# Substitutions in a nanobody designed against a Bordetella DUF1488 family protein

Target, a DUF1488 family protein from Bordetella: MFDETARFSPNPKGVAFAFDDRGGDPCVGWVSVDALAELMGKDLSQSEALAAYEKHFCRIHAIVERKISVSQGSRVFVEDLFGA

Starting nanobody (VHH), numbered sequentially: QVQLVESGGGLVRPGGSLRLSCAASGSTLSNYRVGWYRQAPGKQRELVARILIGGGTNYADSVKGRFTISRDNAKNAVYLQMNSLKPEDTAVYYCNALSVLDVPENYWGQGTQVTVSS

Predicted structure:
Amino acid sequence: MFDETARFSPNPKGVAFAFDDRGGDPCVGWVSVDALAELMGKDLSQSEALAAYEKHFCRIHAIVERKISVSQGSRVFVEDLFGA
Amino acid sequence: QVQLVESGGGLVRPGGSLRLSCAASGSTLSNYRVGWYRQAPGKQRELVARILIGGGTNYADSVKGRFTISRDNAKNAVYLQMNSLKPEDTAVYYCNALSVLDVPENYWGQGTQVTVSS
Repeated sequence: MFDETARFSPNPKGVAFAFDDRGGDPCVGWVSVDALAELMGKDLSQSEALAAYEKHFCRIHAIVERKISVSQGSRVFVEDLFGA
Repeated sequence: QVQLVESGGGLVRPGGSLRLSCAASGSTLSNYRVGWYRQAPGKQRELVARILIGGGTNYADSVKGRFTISRDNAKNAVYLQMNSLKPEDTAVYYCNALSVLDVPENYWGQGTQVTVSS
């Protein structure tokens, strides 16, 4: 579910967001601007990064849930777009 | 750093009402997504209601029409008004405050017991 509280985080560049995991617990996640740019096929401004997150949040949230389930944290990088 | 204290729980008969309060110290709740969660014995914790920074609200299907979450920024508190209570609402109710700022923040209170029983 999209959460209106998502925001750009500048150091390192990414979008921070809130979500509920499959167990219903509130979590904080983050996706790099580079990962969002890969999804969009172009370099992104700050506002474009937020829009890219909104467009792709289902895939990004699925990646975060997988990483949490295997204790790999809640941050999404470019390499996570190509995992199983 | 931020402390959340729930209050307002207790024993009530079916059909009754309770109002839970979540008061914060150490920071202003207006900067947080705030939610009420509940956990009954032997069950997983579940979302009951949440209020977003911008004022939007979400409710679990099982409480829609009976529970109302609200925020009072002047009192630095969030409330859960619970009407038409049922035995299945019996649980420990927890307040959660979440922020996605540069240093992510995720705070929980210690919980307040709500018991609905004849």

All structures were computed, as was every judgement of whether a substitution strengthened binding, weakened it or left it alone; nothing was measured.

1. Arg50→Asn + Asn96→Phe, in the nanobody's CDR2 and CDR3 loops, was predicted to bind more weakly than its parent, the starting design. It removed a positive charge and replaced a small amide with an aromatic ring. Neither design could be placed on the target with confidence, so no contacts explained the result.

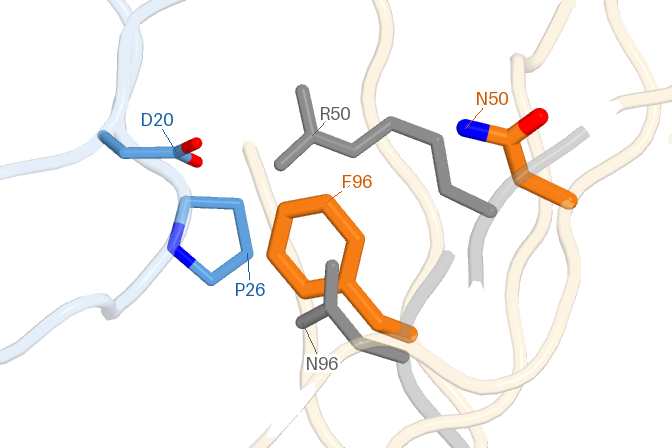
Arg50→Asn + Asn96→Phe near target Asp20 and Pro26, with old side chains in gray, new ones in orange and target residues in blue. Only one of the repeated predictions is pictured each time, with dashes for its possible hydrogen bonds; the discussion ignores those that don't recur across predictions.

2. Arg50→Ser, made alone in the starting design, also gave weaker predicted binding. The mutant had no reliable binding geometry, but the single substitution suggested that arginine's length or charge was useful at this CDR2 position.

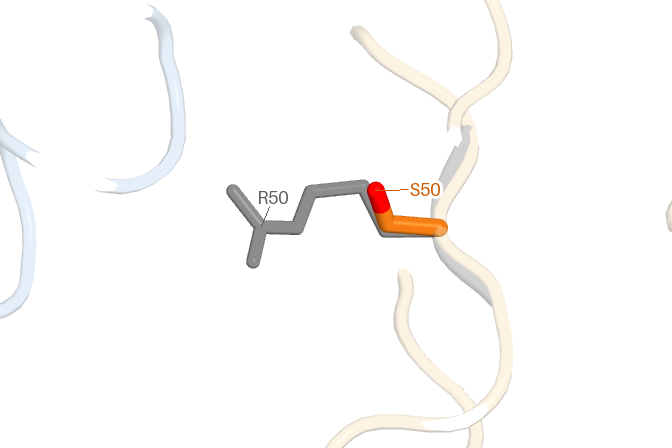
Arg50→Ser, with the parent overlaid on the mutant's pose and no target residue near enough to draw.

3. The CDR3 mutant Leu98→Asp + Leu101→Tyr was predicted to bind more weakly than the parent. One leucine became an acid and the other a larger aromatic residue. Burying a carboxylate is generally costly, but with the complex uncertain, the loss could not be assigned to either substitution.

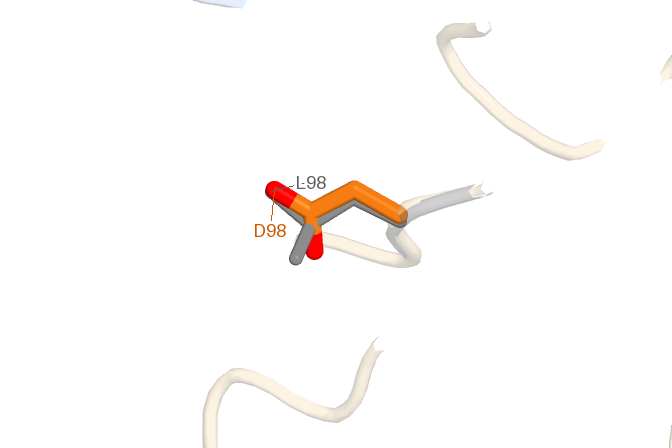
Leu98→Asp, with the parent overlaid on the mutant's pose and no target residue within drawing range.

4. With Arg33→Lys + Val100→Pro, predicted binding weakened. Lysine preserved the positive charge in CDR1, while proline constrained the CDR3 backbone and removed an amide hydrogen available for hydrogen bonding. The model was too uncertain to show which mattered.

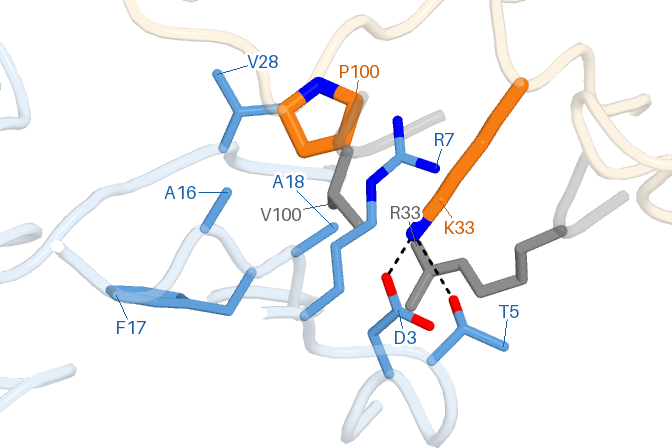
Arg33→Lys + Val100→Pro among target Asp3, Thr5, Arg7, Ala16, Phe17, Ala18 and Val28.

5. Leu98→Trp + Pro104→Ile was expected to bind more weakly than the parent. The pair added hydrophobic bulk to CDR3 and removed a proline that may have shaped the loop. The extra nonpolar surface did not produce a well-defined complex.

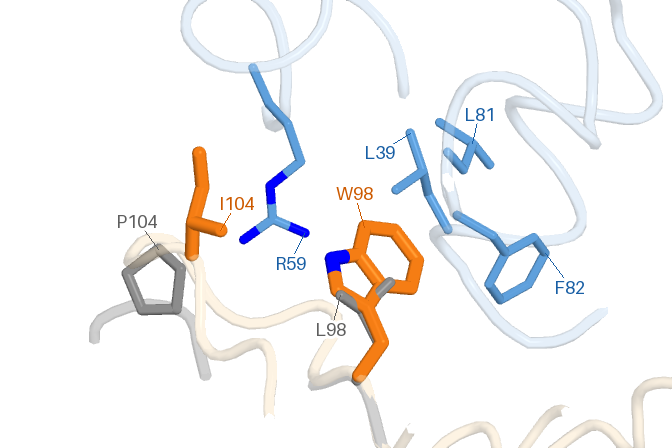
Leu98→Trp + Pro104→Ile near target Leu39, Arg59, Leu81 and Phe82, with the parent overlaid on the mutant's pose.

6. For Arg33→Asn + Asn106→Asp, the prediction was weaker binding. Both substitutions lowered the nanobody's net charge, one by removing a base from CDR1 and the other by adding an acid to CDR3. No dependable contacts were available to link this to the outcome.

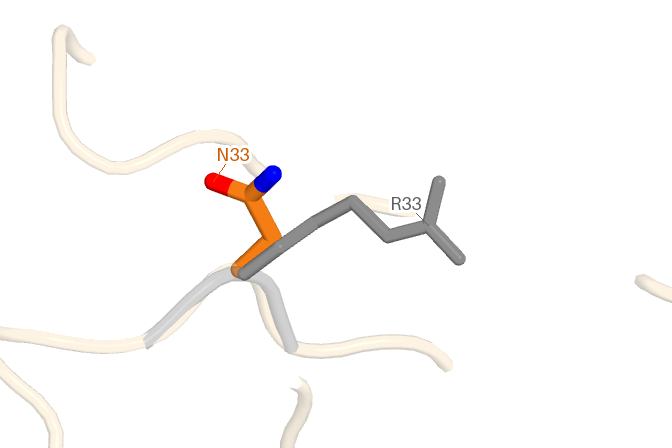
Arg33→Asn, with the parent superposed on the mutant's pose and no target residue close enough to show.

7. Val100→Ser + Pro104→Lys was predicted to bind more weakly. Two compact nonpolar CDR3 residues gave way to a hydroxyl and a flexible, charged side chain. Lost hydrophobic packing was a possible cause, although the mutant's position on the target was unresolved.

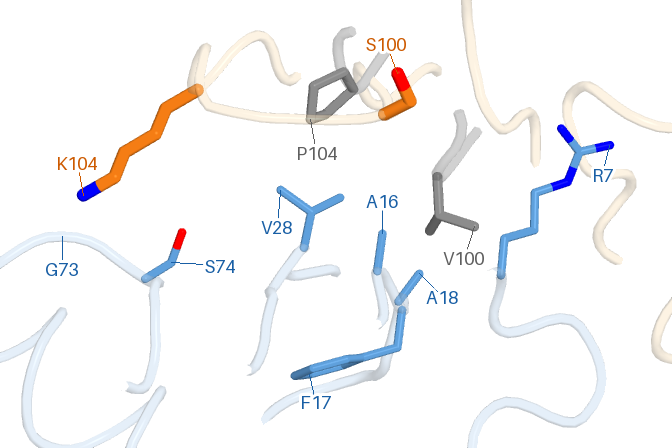
Val100→Ser + Pro104→Lys with target Arg7, Ala16, Phe17, Ala18, Val28, Gly73 and Ser74.

8. Asn96→Ile lowered predicted binding, and the starting design remained the parent. The model offered no trustworthy contacts. Together with mutant 1, the result suggested that a hydrophobic side chain was a poor replacement for the amide at the base of CDR3.

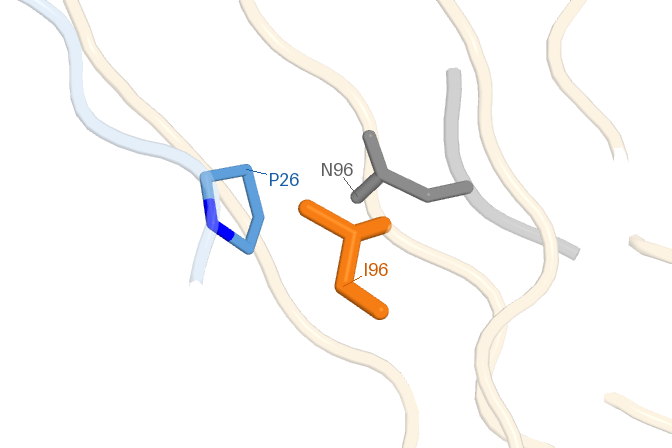
Asn96→Ile beside target Pro26.

9. Leu52→Thr + Leu101→Ser was predicted to bind more tightly and became the parent. The nanobody now took up a defined position on the target. Its Thr52, in CDR2, grazed target Asp3, Glu4 and Thr5, a polar stretch plausibly better suited to a small hydroxyl-bearing residue than to leucine. Ser101, in CDR3, made no consistent contact, although an indirect effect on the loop was possible. The two contributions could not be separated.

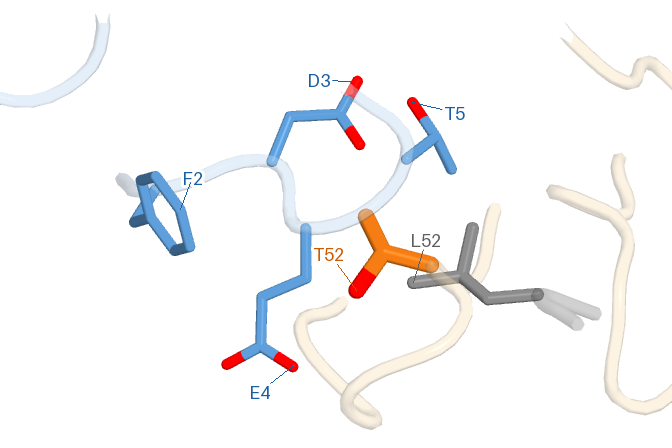
Leu52→Thr alongside target Phe2, Asp3, Glu4 and Thr5.

10. Leu98→Phe + Pro104→Leu was predicted to bind more weakly than this new parent. In the parent, Leu98 lay against target Ala18, Pro26 and Val28, and Pro104 also rested on Val28. The mutant could not be positioned reliably. Both replacements were hydrophobic but larger, so this nonpolar strand surface may have had little room for added bulk.

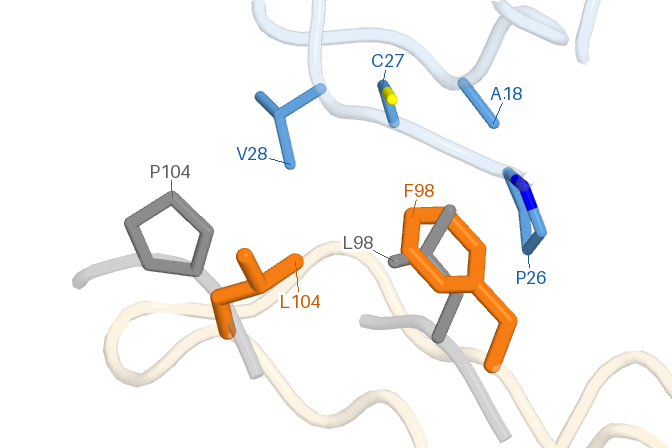
Leu98→Phe + Pro104→Leu with target Ala18, Pro26, Cys27 and Val28.

11. Leu98→Pro + Ser101→Gly weakened predicted binding. The parent's Leu98 had covered target Ala18, Pro26 and Val28, whereas its Ser101 had no regular partner. The mutant's contacts were uncertain. Restricting the backbone at one position while loosening it at another may have disturbed the shape of CDR3.

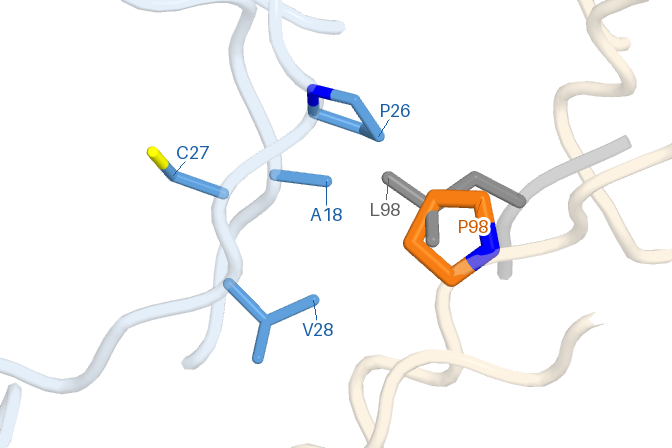
Leu98→Pro near target Ala18, Pro26, Cys27 and Val28.

12. Arg50→Phe + Asn96→Pro was predicted to bind far more weakly. In the parent, Arg50 formed a salt bridge with target Asp20 and Asn96 sat against target Pro26; the mutant had no well-defined complex. Phenylalanine could not supply that ion pair, and proline may have distorted the strand leading into CDR3. Either could have contributed, though mutants 1 and 2 also pointed to a preference for Arg50.

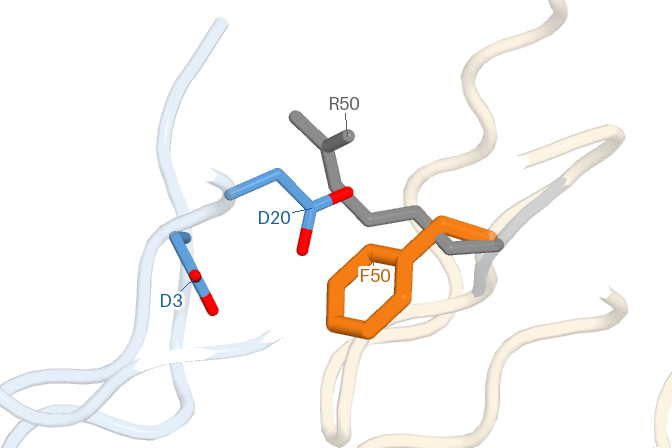
Arg50→Phe near target Asp3 and Asp20, with the mutant overlaid on the parent's pose.

13. Pro104→Ala + Asn106→Asp gave weaker computed binding than the parent. Pro104 had packed against target Val28, and Asn106 had only brushed target Pro26. The mutant's placement was unclear. Alanine offered less surface and rigidity than proline, and the new acid may have been unwelcome near target Asp25.

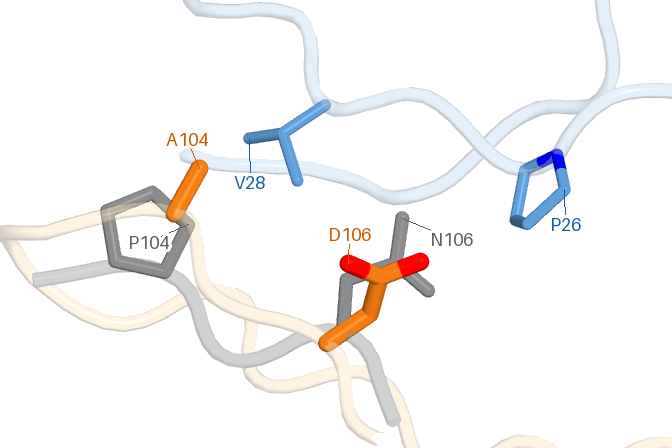
Pro104→Ala + Asn106→Asp beside target Pro26 and Val28.

14. The mutant Val100→Glu + Pro104→Leu was expected to bind more weakly. The parent's Val100 was nestled among target Thr5, Arg7, Ala16, Phe17, Ala18 and Val28, the last shared with Pro104. No credible interface was obtained for the mutant. Despite the nearby arginine, the site was largely nonpolar and may have disfavored glutamate, but the loss of the proline was an equally possible cause.

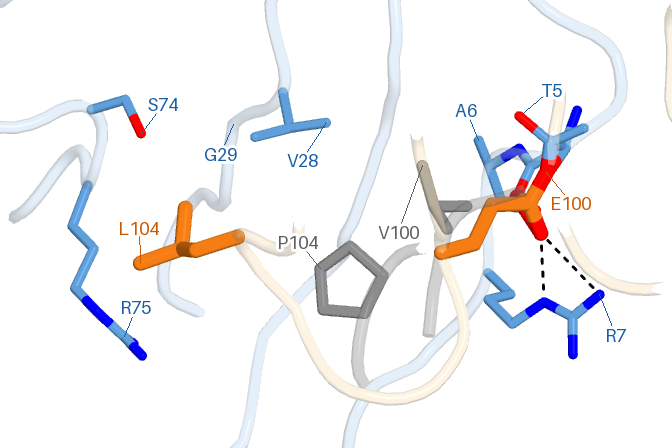
Val100→Glu + Pro104→Leu with target Thr5, Ala6, Arg7, Val28, Gly29, Ser74 and Arg75.

15. With Arg33→Ser + Val100→Tyr, predicted binding fell sharply. Arg33 had lain across target Thr5 and Ala18 and formed a salt bridge with Asp20, while Val100 occupied the adjoining nonpolar site. The mutant's geometry was unreliable. Serine was probably too short to reach the same partners, and tyrosine may have been too large for the valine's site, but neither effect was isolated.

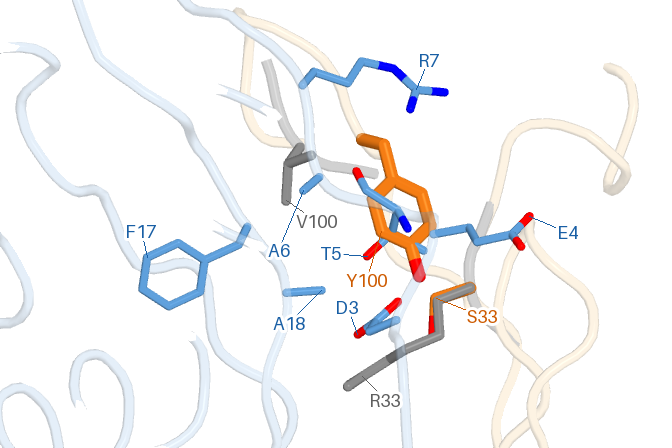
Arg33→Ser + Val100→Tyr near target Asp3 to Arg7, Phe17 and Ala18, with the mutant overlaid on the parent's pose.

16. Arg33→Gln was predicted to bind more tightly and was carried forward with Thr52 and Ser101. Glutamine gave up the salt bridge to target Asp20 and only lightly touched target Thr5 and Ala18. The nanobody's Leu98 and Val100 also lost their packing against Ala18. The contacts therefore did not explain the gain, but the result indicated that the salt bridge from position 33 was dispensable in this parent.

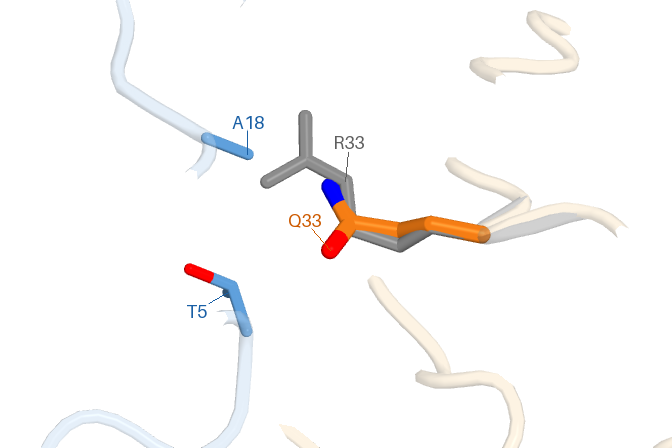
Arg33→Gln near target Thr5 and Ala18, with the parent superposed on the mutant's pose.

17. Gly54→Lys + Leu98→Thr was predicted to bind more tightly than the Gln33 parent, and both substitutions were kept. In CDR2, Gly54 had made no lasting contact, whereas Lys54 packed against target Asp3 and formed a backbone hydrogen bond with it. In CDR3, Thr98 met target Pro26 and Val28, where leucine had by then packed only against Val28. The nanobody also shifted on the target: Arg50 gained packing against target Phe2, and Thr52 gained packing and a hydrogen bond with target Asp3. In exchange, Asn96 lost its packing against target Pro26, and Asp102 its hydrogen bond to target Ser9. Closer engagement of the target's N-terminus may have outweighed these losses, although neither substitution could be credited alone.

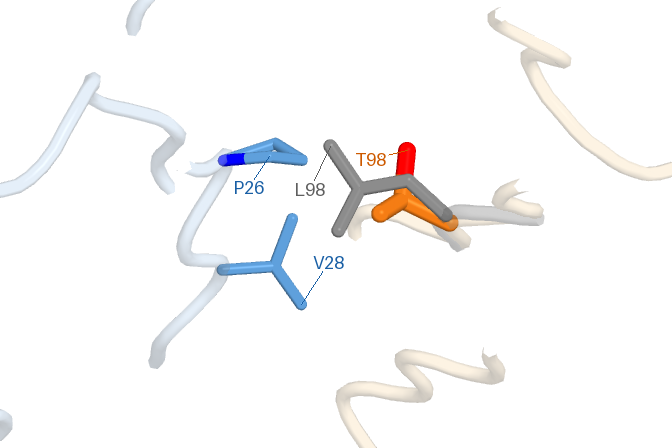
Leu98→Thr beside target Pro26 and Val28, with the parent overlaid on the mutant's pose.

The best design was mutant 17, carrying Arg33→Gln + Leu52→Thr + Gly54→Lys + Leu98→Thr + Leu101→Ser: QVQLVESGGGLVRPGGSLRLSCAASGSTLSNYQVGWYRQAPGKQRELVARITIKGGTNYADSVKGRFTISRDNAKNAVYLQMNSLKPEDTAVYYCNATSVSDVPENYWGQGTQVTVSS

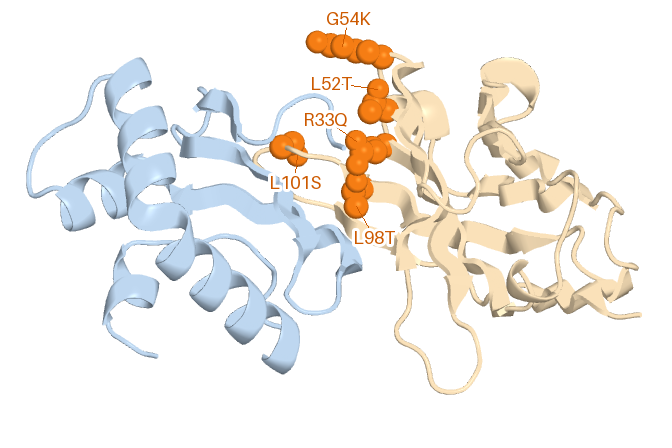
The final complex, with the target in pale blue, the nanobody in pale orange and side chains that differ from the start as orange spheres.

This design was predicted to bind far more tightly than the starting nanobody, and its interface was modelled with moderate confidence. At the target's N-terminus and nearby Asp20, the predictions favored a CDR2 with basic and hydrogen-bonding residues. Arg50 paired with target Asp20 and packed against Met1 and Phe2. The small, polar Thr52 hydrogen-bonded to target Asp3, which also made backbone hydrogen bonds with the nanobody's Ile53 and Lys54. In CDR1, neutral Gln33 rested on target Phe2 and was preferred to arginine.

Across the target's strands, the predictions favored compact CDR3 side chains. Thr98 covered target Pro26 and Val28. Val100 packed against target Ala16 and Phe17 and made a backbone hydrogen bond to Arg7, while Pro104 lay against target Val28, Gly29, Trp30 and Arg75. Around them, Asp102 contacted target Pro12, Trp30 and Arg75, and Asn106 hydrogen-bonded to the backbone of target Pro26. From the framework, Tyr37 and Trp108 packed against that same proline and Arg45 formed a salt bridge with target Asp25, although these three positions were never varied.

Overall, the predictions favored keeping arginine at nanobody position 50, valine at 100 and proline at 104, with glutamine at 33, lysine at 54 and small hydroxyl-bearing residues at 52, 98 and 101. They argued most directly against removing Arg50 or making Asn96 hydrophobic. On the less certain evidence of paired substitutions, they also favored avoiding aromatic, acidic or proline residues at 98 and 100, an acid at 106, and the loss of Pro104.